# Reading a minibinder's interface with a TIR domain protein

The starting design is a 94-residue helical minibinder that lays its first helix across a toll/interleukin-1 receptor (TIR) domain-containing protein from Hyphomicrobiales. All structures and changes in binding described here are computed predictions, with no measurement to confirm them.

Target sequence: MTKVNAPTQIFLSHAAVDKPLVEAFEMLLARSMGLTAASIFCSSLEGQGVRKGVNFVDAIRAKVVGAKAVVALITPAYLDSAFCMAELGAAWALKTQRLPIVVPPNTFKIMEATLLGITGVKIDNQDALSQAFEELAESIEGTAATAGVRARAMREFQRAWDTLKDNVPSSTRIEASVHSETIRERDAALEARDDAEEELSKAEAKIAALRKVKNAAEVAMIDEDFDESSWEERLDNALDEIRELFSELGGKEIVRLLILDHFGKFVRPDMHEHGDEAGRAIELDVYDDEGVKWNYGHADVIALVKLVDEVVEIFDENLEAGAAFKARKQKSDPRNIRFWEEHL

Starting binder: SSDSDSDSDSDEELIRGLLEAFIVQLLHQVPPEYRDSPEVQNLIRILRRRFPELIRADSEDELEDLIDEYFPEDNEYYELMRRIMIVMWNVIHG

Folding the sequences together gives this model.
């Protein structure tokens, strides 16, 4: 049974990777608020999660209920952390007093635009921080330190911040230039699809008109030639052959990543979650870990690519295949990885 | 907002807080100029309706099935949303 810490005044929420900044900020907070370190609980300095056997939500609720305020050090890493974001959401939902501290390059705009309605203070705005600490001290029925003590603490923090600000861990956010290119590619693909659908509609109308002028035997012969279900047998065979390649390539996840790469989306094997498969792929010379690339000269990779291309060709040549799969509520686009995730 | 809501409603309020935090995290991962795009706003609209069911999924497999059912896979931010959801689900369910 974890101790419910009745003496905790402030819960300082932070990402574990920000430890140097957290330590400097905690010192500023404690000194400015007239508090001891015992009154401030940092959520985790080493990335501690919830203890085994304890529901994460209940653990956060217990921490938040025991504190008079939650101070959130919102760095890029904070926004990337599911733990940190859950703590922030919980503090908001439980109506605990909140003080979000925004760390550059983060801005308020994301926080202000959501239903959280949280406005905060930029960590590099000394006047706003000083005012926020006074207001926070009043809200928890404490007494802020004297103006001289606060000014000294702020100068000491500013020196630490000047050293730390260029080394705050960055976010893995999608870059705007990559996003713009992806949008252009999607828009071009959608337009091409719309053009193809228009041409299909025209072809269908032409076929319908031609059927009016031909006798029934000729129409039946044309329909019979196009109604052969050989595409289903070809598709089943191709999928079975791909499944037979799983062991030759390292495993199912390796095949998934190769298919992604074949369609232009390189993803590196995950050595943590799929280390056995990744290790086999490296041993088989399917994946070049030093060169960070897939080996398209490998015989089994060549075989996979041919089979993937055959499946794409089956759907391109037999338009009814896509319609049939859609009618059965199955993934129907072999250029989309979700097709392969469902059918393999 | 009545006093009788506090006991049974606290879990619902917590889930709403988690939803809003999820939305902040999603928006943070998107370049600012695209945050108001129809694609992002459509995901947010679906999340506001379905998040309680998603976060309460009994297994990662069930979560994946629900994501597949509720979200359009041709949405450019589908994989980003899916990845964030799976991570948050695993954090919560340990």

Along binder helix 1, L14, L18, A21, I23 and V24 cover a mostly nonpolar target surface that includes V57, M85, A86, A90, I110 and T114. Polar contacts flank this strip: binder D11 forms a salt bridge with target R61, while binder Q25, H28 and Q29 hydrogen-bond around target L79, D80 and S171. From binder helix 4, V91 and I92 lean on target F56.

Each round mutates the incumbent, the best design so far, and is judged against it.

## Round 1: E13F+E76P

E13F+E76P outperforms the starting design in silico and becomes the incumbent. Binder E76, in a loop, has no lasting contact, whereas proline there rests against target H179, T182 and I183. Binder position 13 only grazes target A93 before and after.

The binder also shifts, bringing its S10, P32 and Y34 to target R61, R173 and A176, respectively. The proline's new nonpolar contact is a plausible reason for the gain, but the paired mutations cannot be separated.

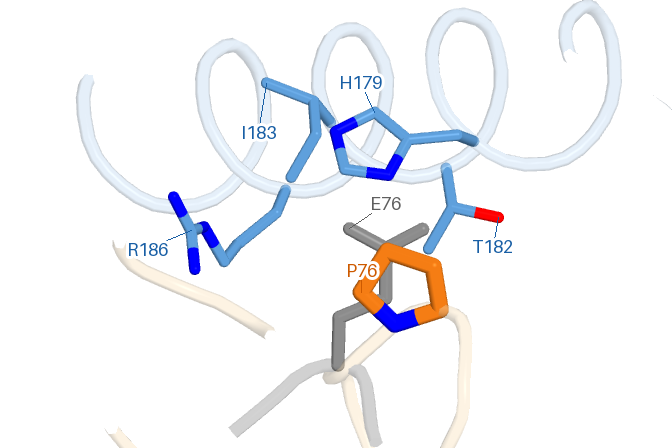
E76P, with the old side chain in gray, the new one in orange, and target H179, T182, I183 and R186 in blue. These views use one predicted model apiece and draw its polar contacts as dashes; the discussion ignores those that don't recur across predictions.

## Round 2: L18F+Q29K

With L18F+Q29K the design ranks higher, and both mutations carry forward. Binder L18 reaches target A86, while the larger phenylalanine spreads over target V57 and A90 as well. Binder K29 keeps the backbone hydrogen bond to target I174, adding a salt bridge with target D80 and a hydrogen bond to the backbone of target T172. Fuller hydrophobic coverage and a complementary charge could each contribute.

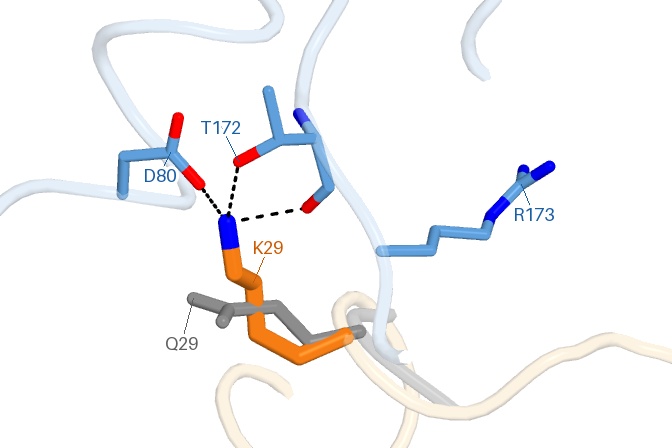
Q29K near target D80, T172 and R173, with the old binder overlaid on the new pose.

## Round 3: E20I+L66E

E20I+L66E scores far below the incumbent and is dropped. Beforehand, binder E20 lies against target T114 and L115, and binder L66, in helix 3, has no regular target partner. The variant cannot be placed reliably, so its contacts are unknown. Isoleucine may suit that target loop poorly, or a charge at position 66 may disturb the binder's own fold.

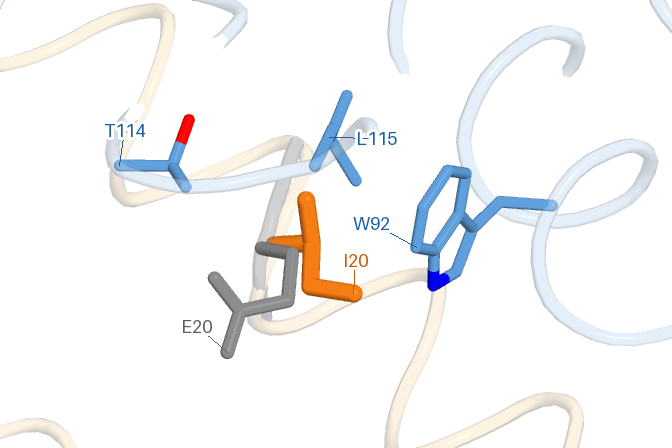
E20I near target W92, T114 and L115, with the variant overlaid on the earlier design's pose.

## Round 4: E79R

E79R ranks about level with the incumbent, which stays. Neither glutamate nor arginine at this site in binder helix 4 holds on to the target, which probably explains why reversing the charge matters so little.

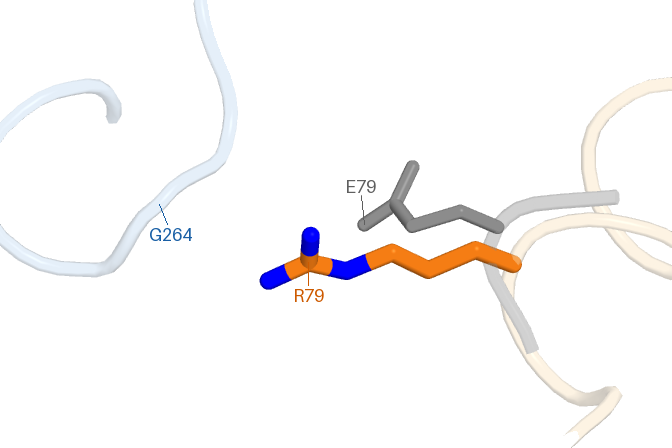
E79R, shown with target G264.

## Round 5: D11E

D11E leaves the ranking essentially unchanged and is not kept. In the incumbent, binder D11 only brushes target R61, and the longer glutamate finds no consistent partner. The starting design's salt bridge has already faded, so there seems to be little to lose.

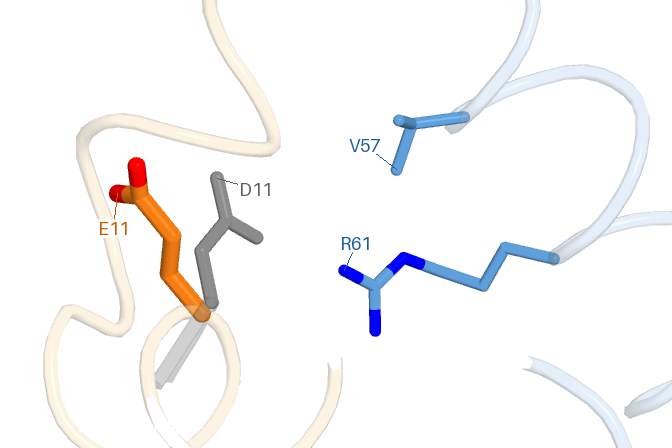
D11E beside target V57 and R61.

## Round 6: Q25K

Q25K underperforms in silico, so glutamine stays. Both binder residues hydrogen-bond to the backbone of target L79 and D80 and sit against target M85, which binder M88 also reaches in the variant. These contacts do not explain the loss. One possibility is that a charged amine costs more to draw out of water than a neutral amide does.

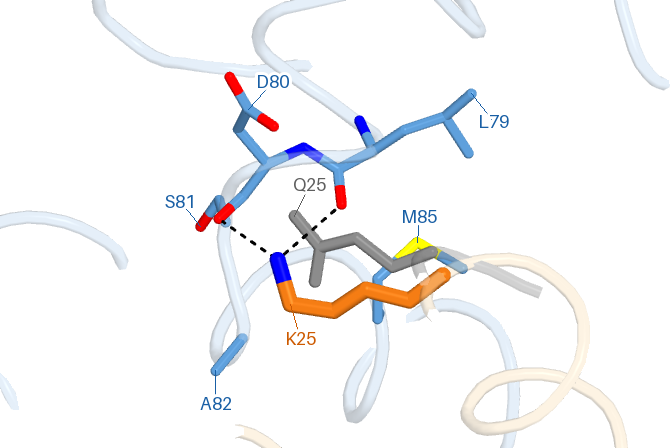
Q25K among target L79, D80, S81, A82 and M85.

## Round 7: V87E

V87E scores above the incumbent and takes its place. Binder V87, in helix 4, presses on target A82, while glutamate only skims it. Its neighbors, however, gain contacts: binder M88 with target M85, binder V91 with target A82, and binder I92 with target F56. The benefit may be indirect, with a water-loving side chain at 87 letting the helix settle on its nonpolar face.

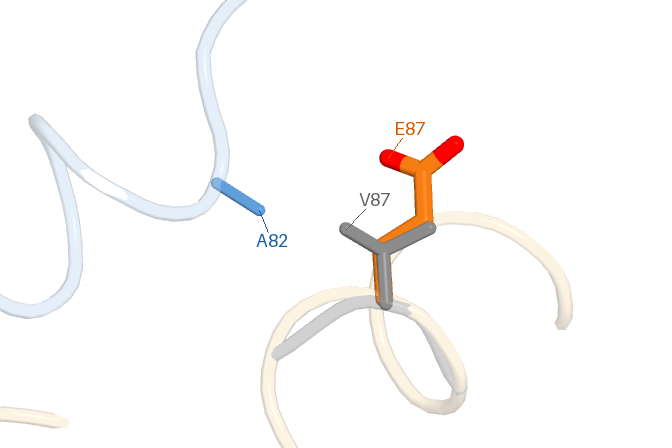
V87E next to target A82, with the old binder superimposed on the new pose.

## Round 8: E79R

E79R, now on a binder carrying V87E, scores about the same as the incumbent and is set aside. As before, neither side chain engages the target in a lasting way.

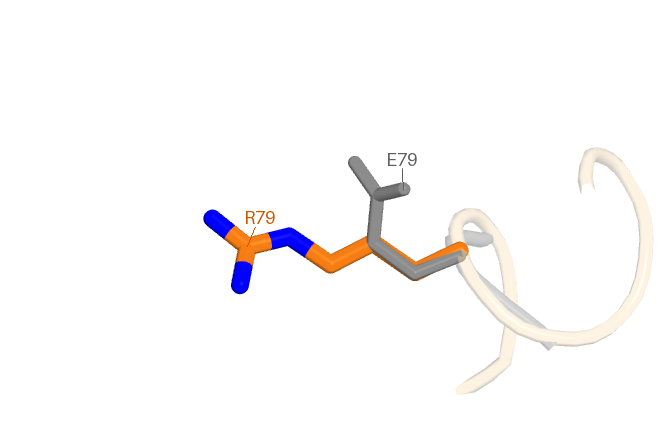
E79R, with no target residue near enough to draw.

## Round 9: F13E+Y34E

The F13E+Y34E variant ranks lower and is discarded. Binder position 13 has only a glancing contact with target A93 either way. Binder Y34 lies on target A176 and H179 and hydrogen-bonds to target S180, all of which glutamate gives up.

The pose also moves, breaking hydrogen bonds from binder H28 and K29 to the target's S171–R173 stretch. Losing the tyrosine looks the likelier cause, though the reversal at 13 may share in it.

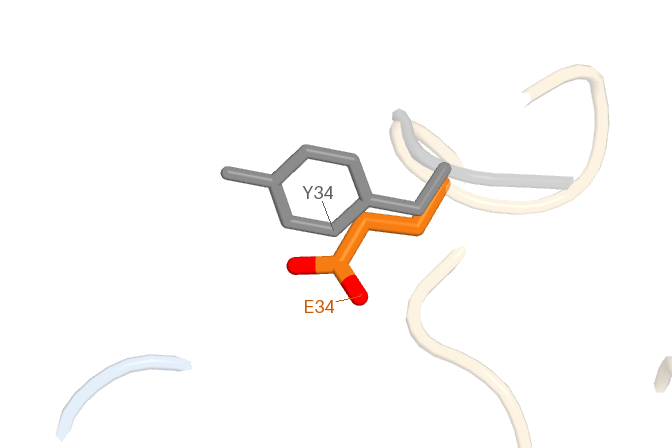
Y34E, with the old binder overlaid on the new pose and no target residue close enough to show.

## Round 10: R16Y+R49M

R16Y+R49M roughly ties with the incumbent, and neither mutation is retained. Binder position 16 trades a faint touch on target L115 for one on target L116. Binder position 49, in helix 2, makes no persistent contact in either form. Both appear peripheral.

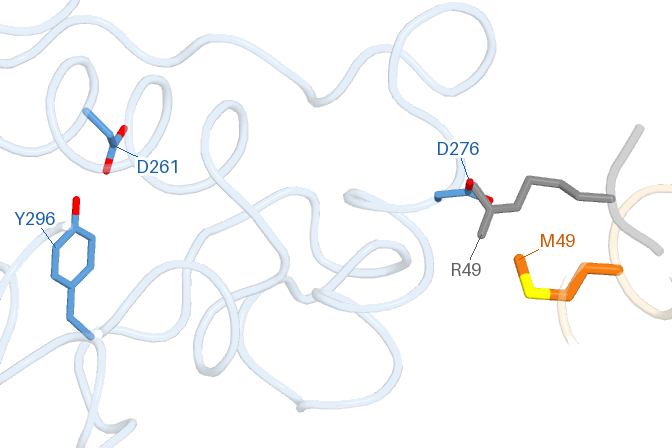
R49M, shown with target D261, D276 and Y296.

## Round 11: R35N

R35N makes no clear difference in silico, so arginine remains. Binder R35 rests on target I110 but sits near the like charge of target R173. Asparagine removes both the packing and the repulsion, which may offset each other. Elsewhere, the backbone of binder V30 gains a hydrogen bond to target R173, while binder S10 loses its bond to target R61.

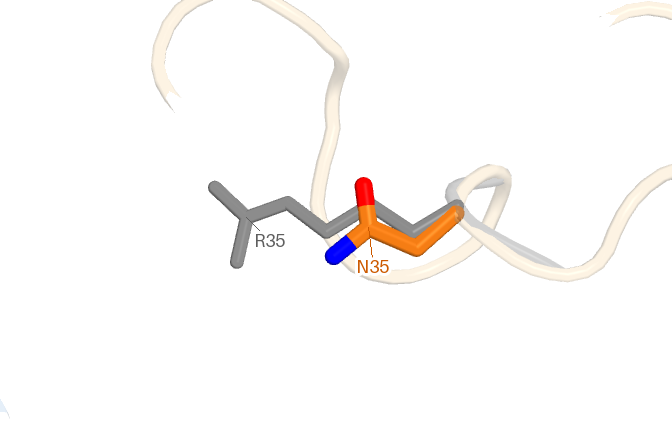
R35N, with the old binder superimposed on the new pose and no target residue within drawing range.

## Round 12: A21I

A21I ranks far lower than the incumbent and is rejected. Binder A21 tucks against target M85 in the middle of the interface. Isoleucine also reaches target L88, G89 and L116, but binder M88 and I92 come away from target M85 and F56. The branched side chain probably acts as a wedge, touching more of the target locally while prying helix 4 off it.

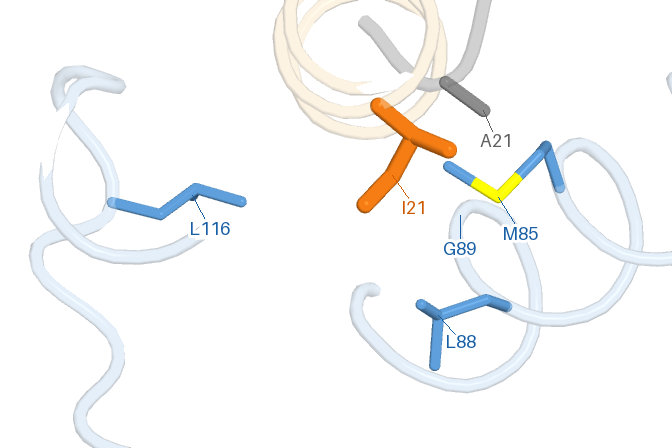
A21I among target M85, L88, G89 and L116.

## Round 13: L27K

L27K scores below the incumbent, which keeps its leucine. Binder L27 nestles against target I110, a residue that lysine hardly reaches. Binder H28 picks up I110, but binder V24 and R35 lose it, and binder E20 no longer rests on target L115. A charge here seems to loosen a small hydrophobic cluster.

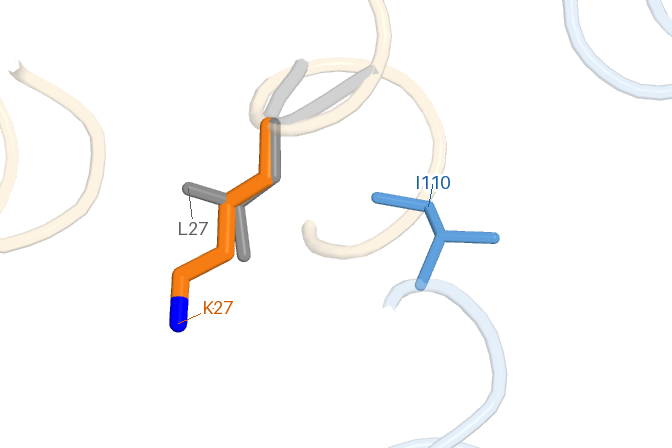
L27K beside target I110.

## Round 14: P76Y

P76Y comes out about even in silico, and proline stays. Either binder residue covers target H179, T182 and I183. With tyrosine, binder P31 gains target H179, while binder Y34 and Y77 lose target A176 and I174, respectively. The larger ring appears to reshuffle nearby contacts without net benefit.

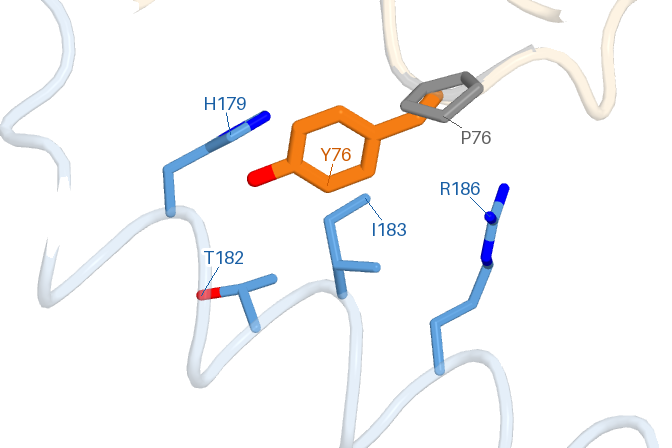
P76Y near target H179, T182, I183 and R186, with the old binder overlaid on the new pose.

## Round 15: V30E

V30E underperforms by a wide margin in silico and is not adopted. Binder V30, in the loop after helix 1, lightly touches target R173, whereas glutamate hydrogen-bonds to target S177. The pose shifts: binder E87 gains a salt bridge with target R173, and binder H28 replaces binder V24 on target I110 while losing its hydrogen bonds to target S171 and R173. Valine may matter mainly by holding the binder's loop in shape.

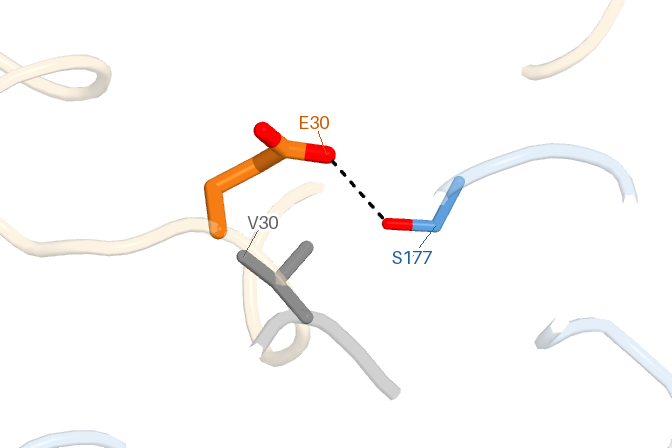
V30E next to target S177.

## Round 16: L14F+F18L

L14F+F18L ranks lower, leaving the incumbent in place. Binder L14 contacts target A90 and L94, while F14 contacts target V57 and A90. Binder F18 spans target F56, A86 and A90, but L18 retains only A86. The swap preserves composition, suggesting that the ring's location matters, although neither mutation is tested alone.

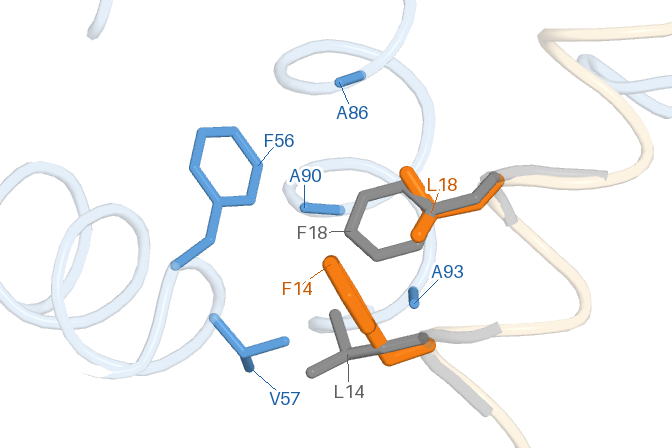
L14F+F18L among target F56, V57, A86, A90 and A93, with the old binder overlaid on the new pose.

## The best design: E13F+L18F+Q29K+E76P+V87E

The incumbent from round 7 is the overall best. It ranks far higher than the start, and its interface is predicted with confidence.

Final binder: SSDSDSDSDSDEFLIRGFLEAFIVQLLHKVPPEYRDSPEVQNLIRILRRRFPELIRADSEDELEDLIDEYFPEDNPYYELMRRIMIEMWNVIHG

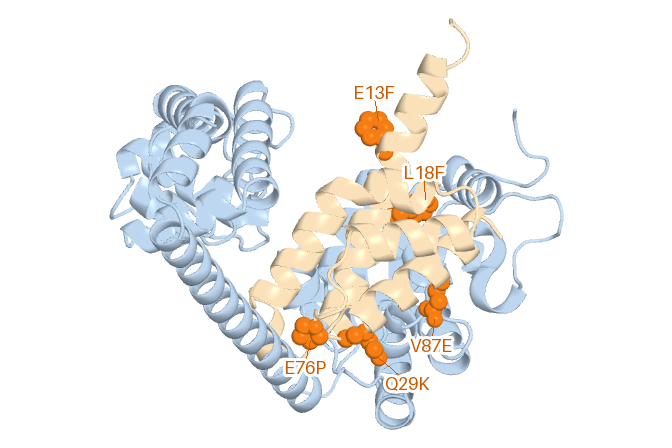
The whole final complex, with the target in pale blue, the binder in pale orange, and side chains that differ from the start as orange spheres.

## What this target wants from a binder

The predictions favor a nonpolar helix face sized to the target's surface. On the binder, that means leucine at 14 with phenylalanine at 18 over target A86 and A90, a small alanine at 21 against target M85, and V24 and L27 around target I110. Binder M88, V91 and I92 extend this face across target M85, A82 and F56, with glutamate preferred to valine beside them at 87.

Around target D80 and the target's S171–I174 loop, the favored binder has a neutral glutamine at 25, a hydrogen-bonding histidine at 28 and a positive lysine at 29. Near target H179, it has tyrosine at 34 and a ring at 76, either proline or tyrosine. The case for F18, K29, Y34 and P76 rests on paired mutations and is less certain.

The predictions argue against bulk at binder position 21, lysine at 25 or 27, glutamate at 30, and the E20I+L66E pair. The mutations tried at binder positions 11, 16, 35, 49 and 79 make little difference. Overall, the predictions favor adding contacts only where the surrounding packing and hydrogen bonds can stay largely intact.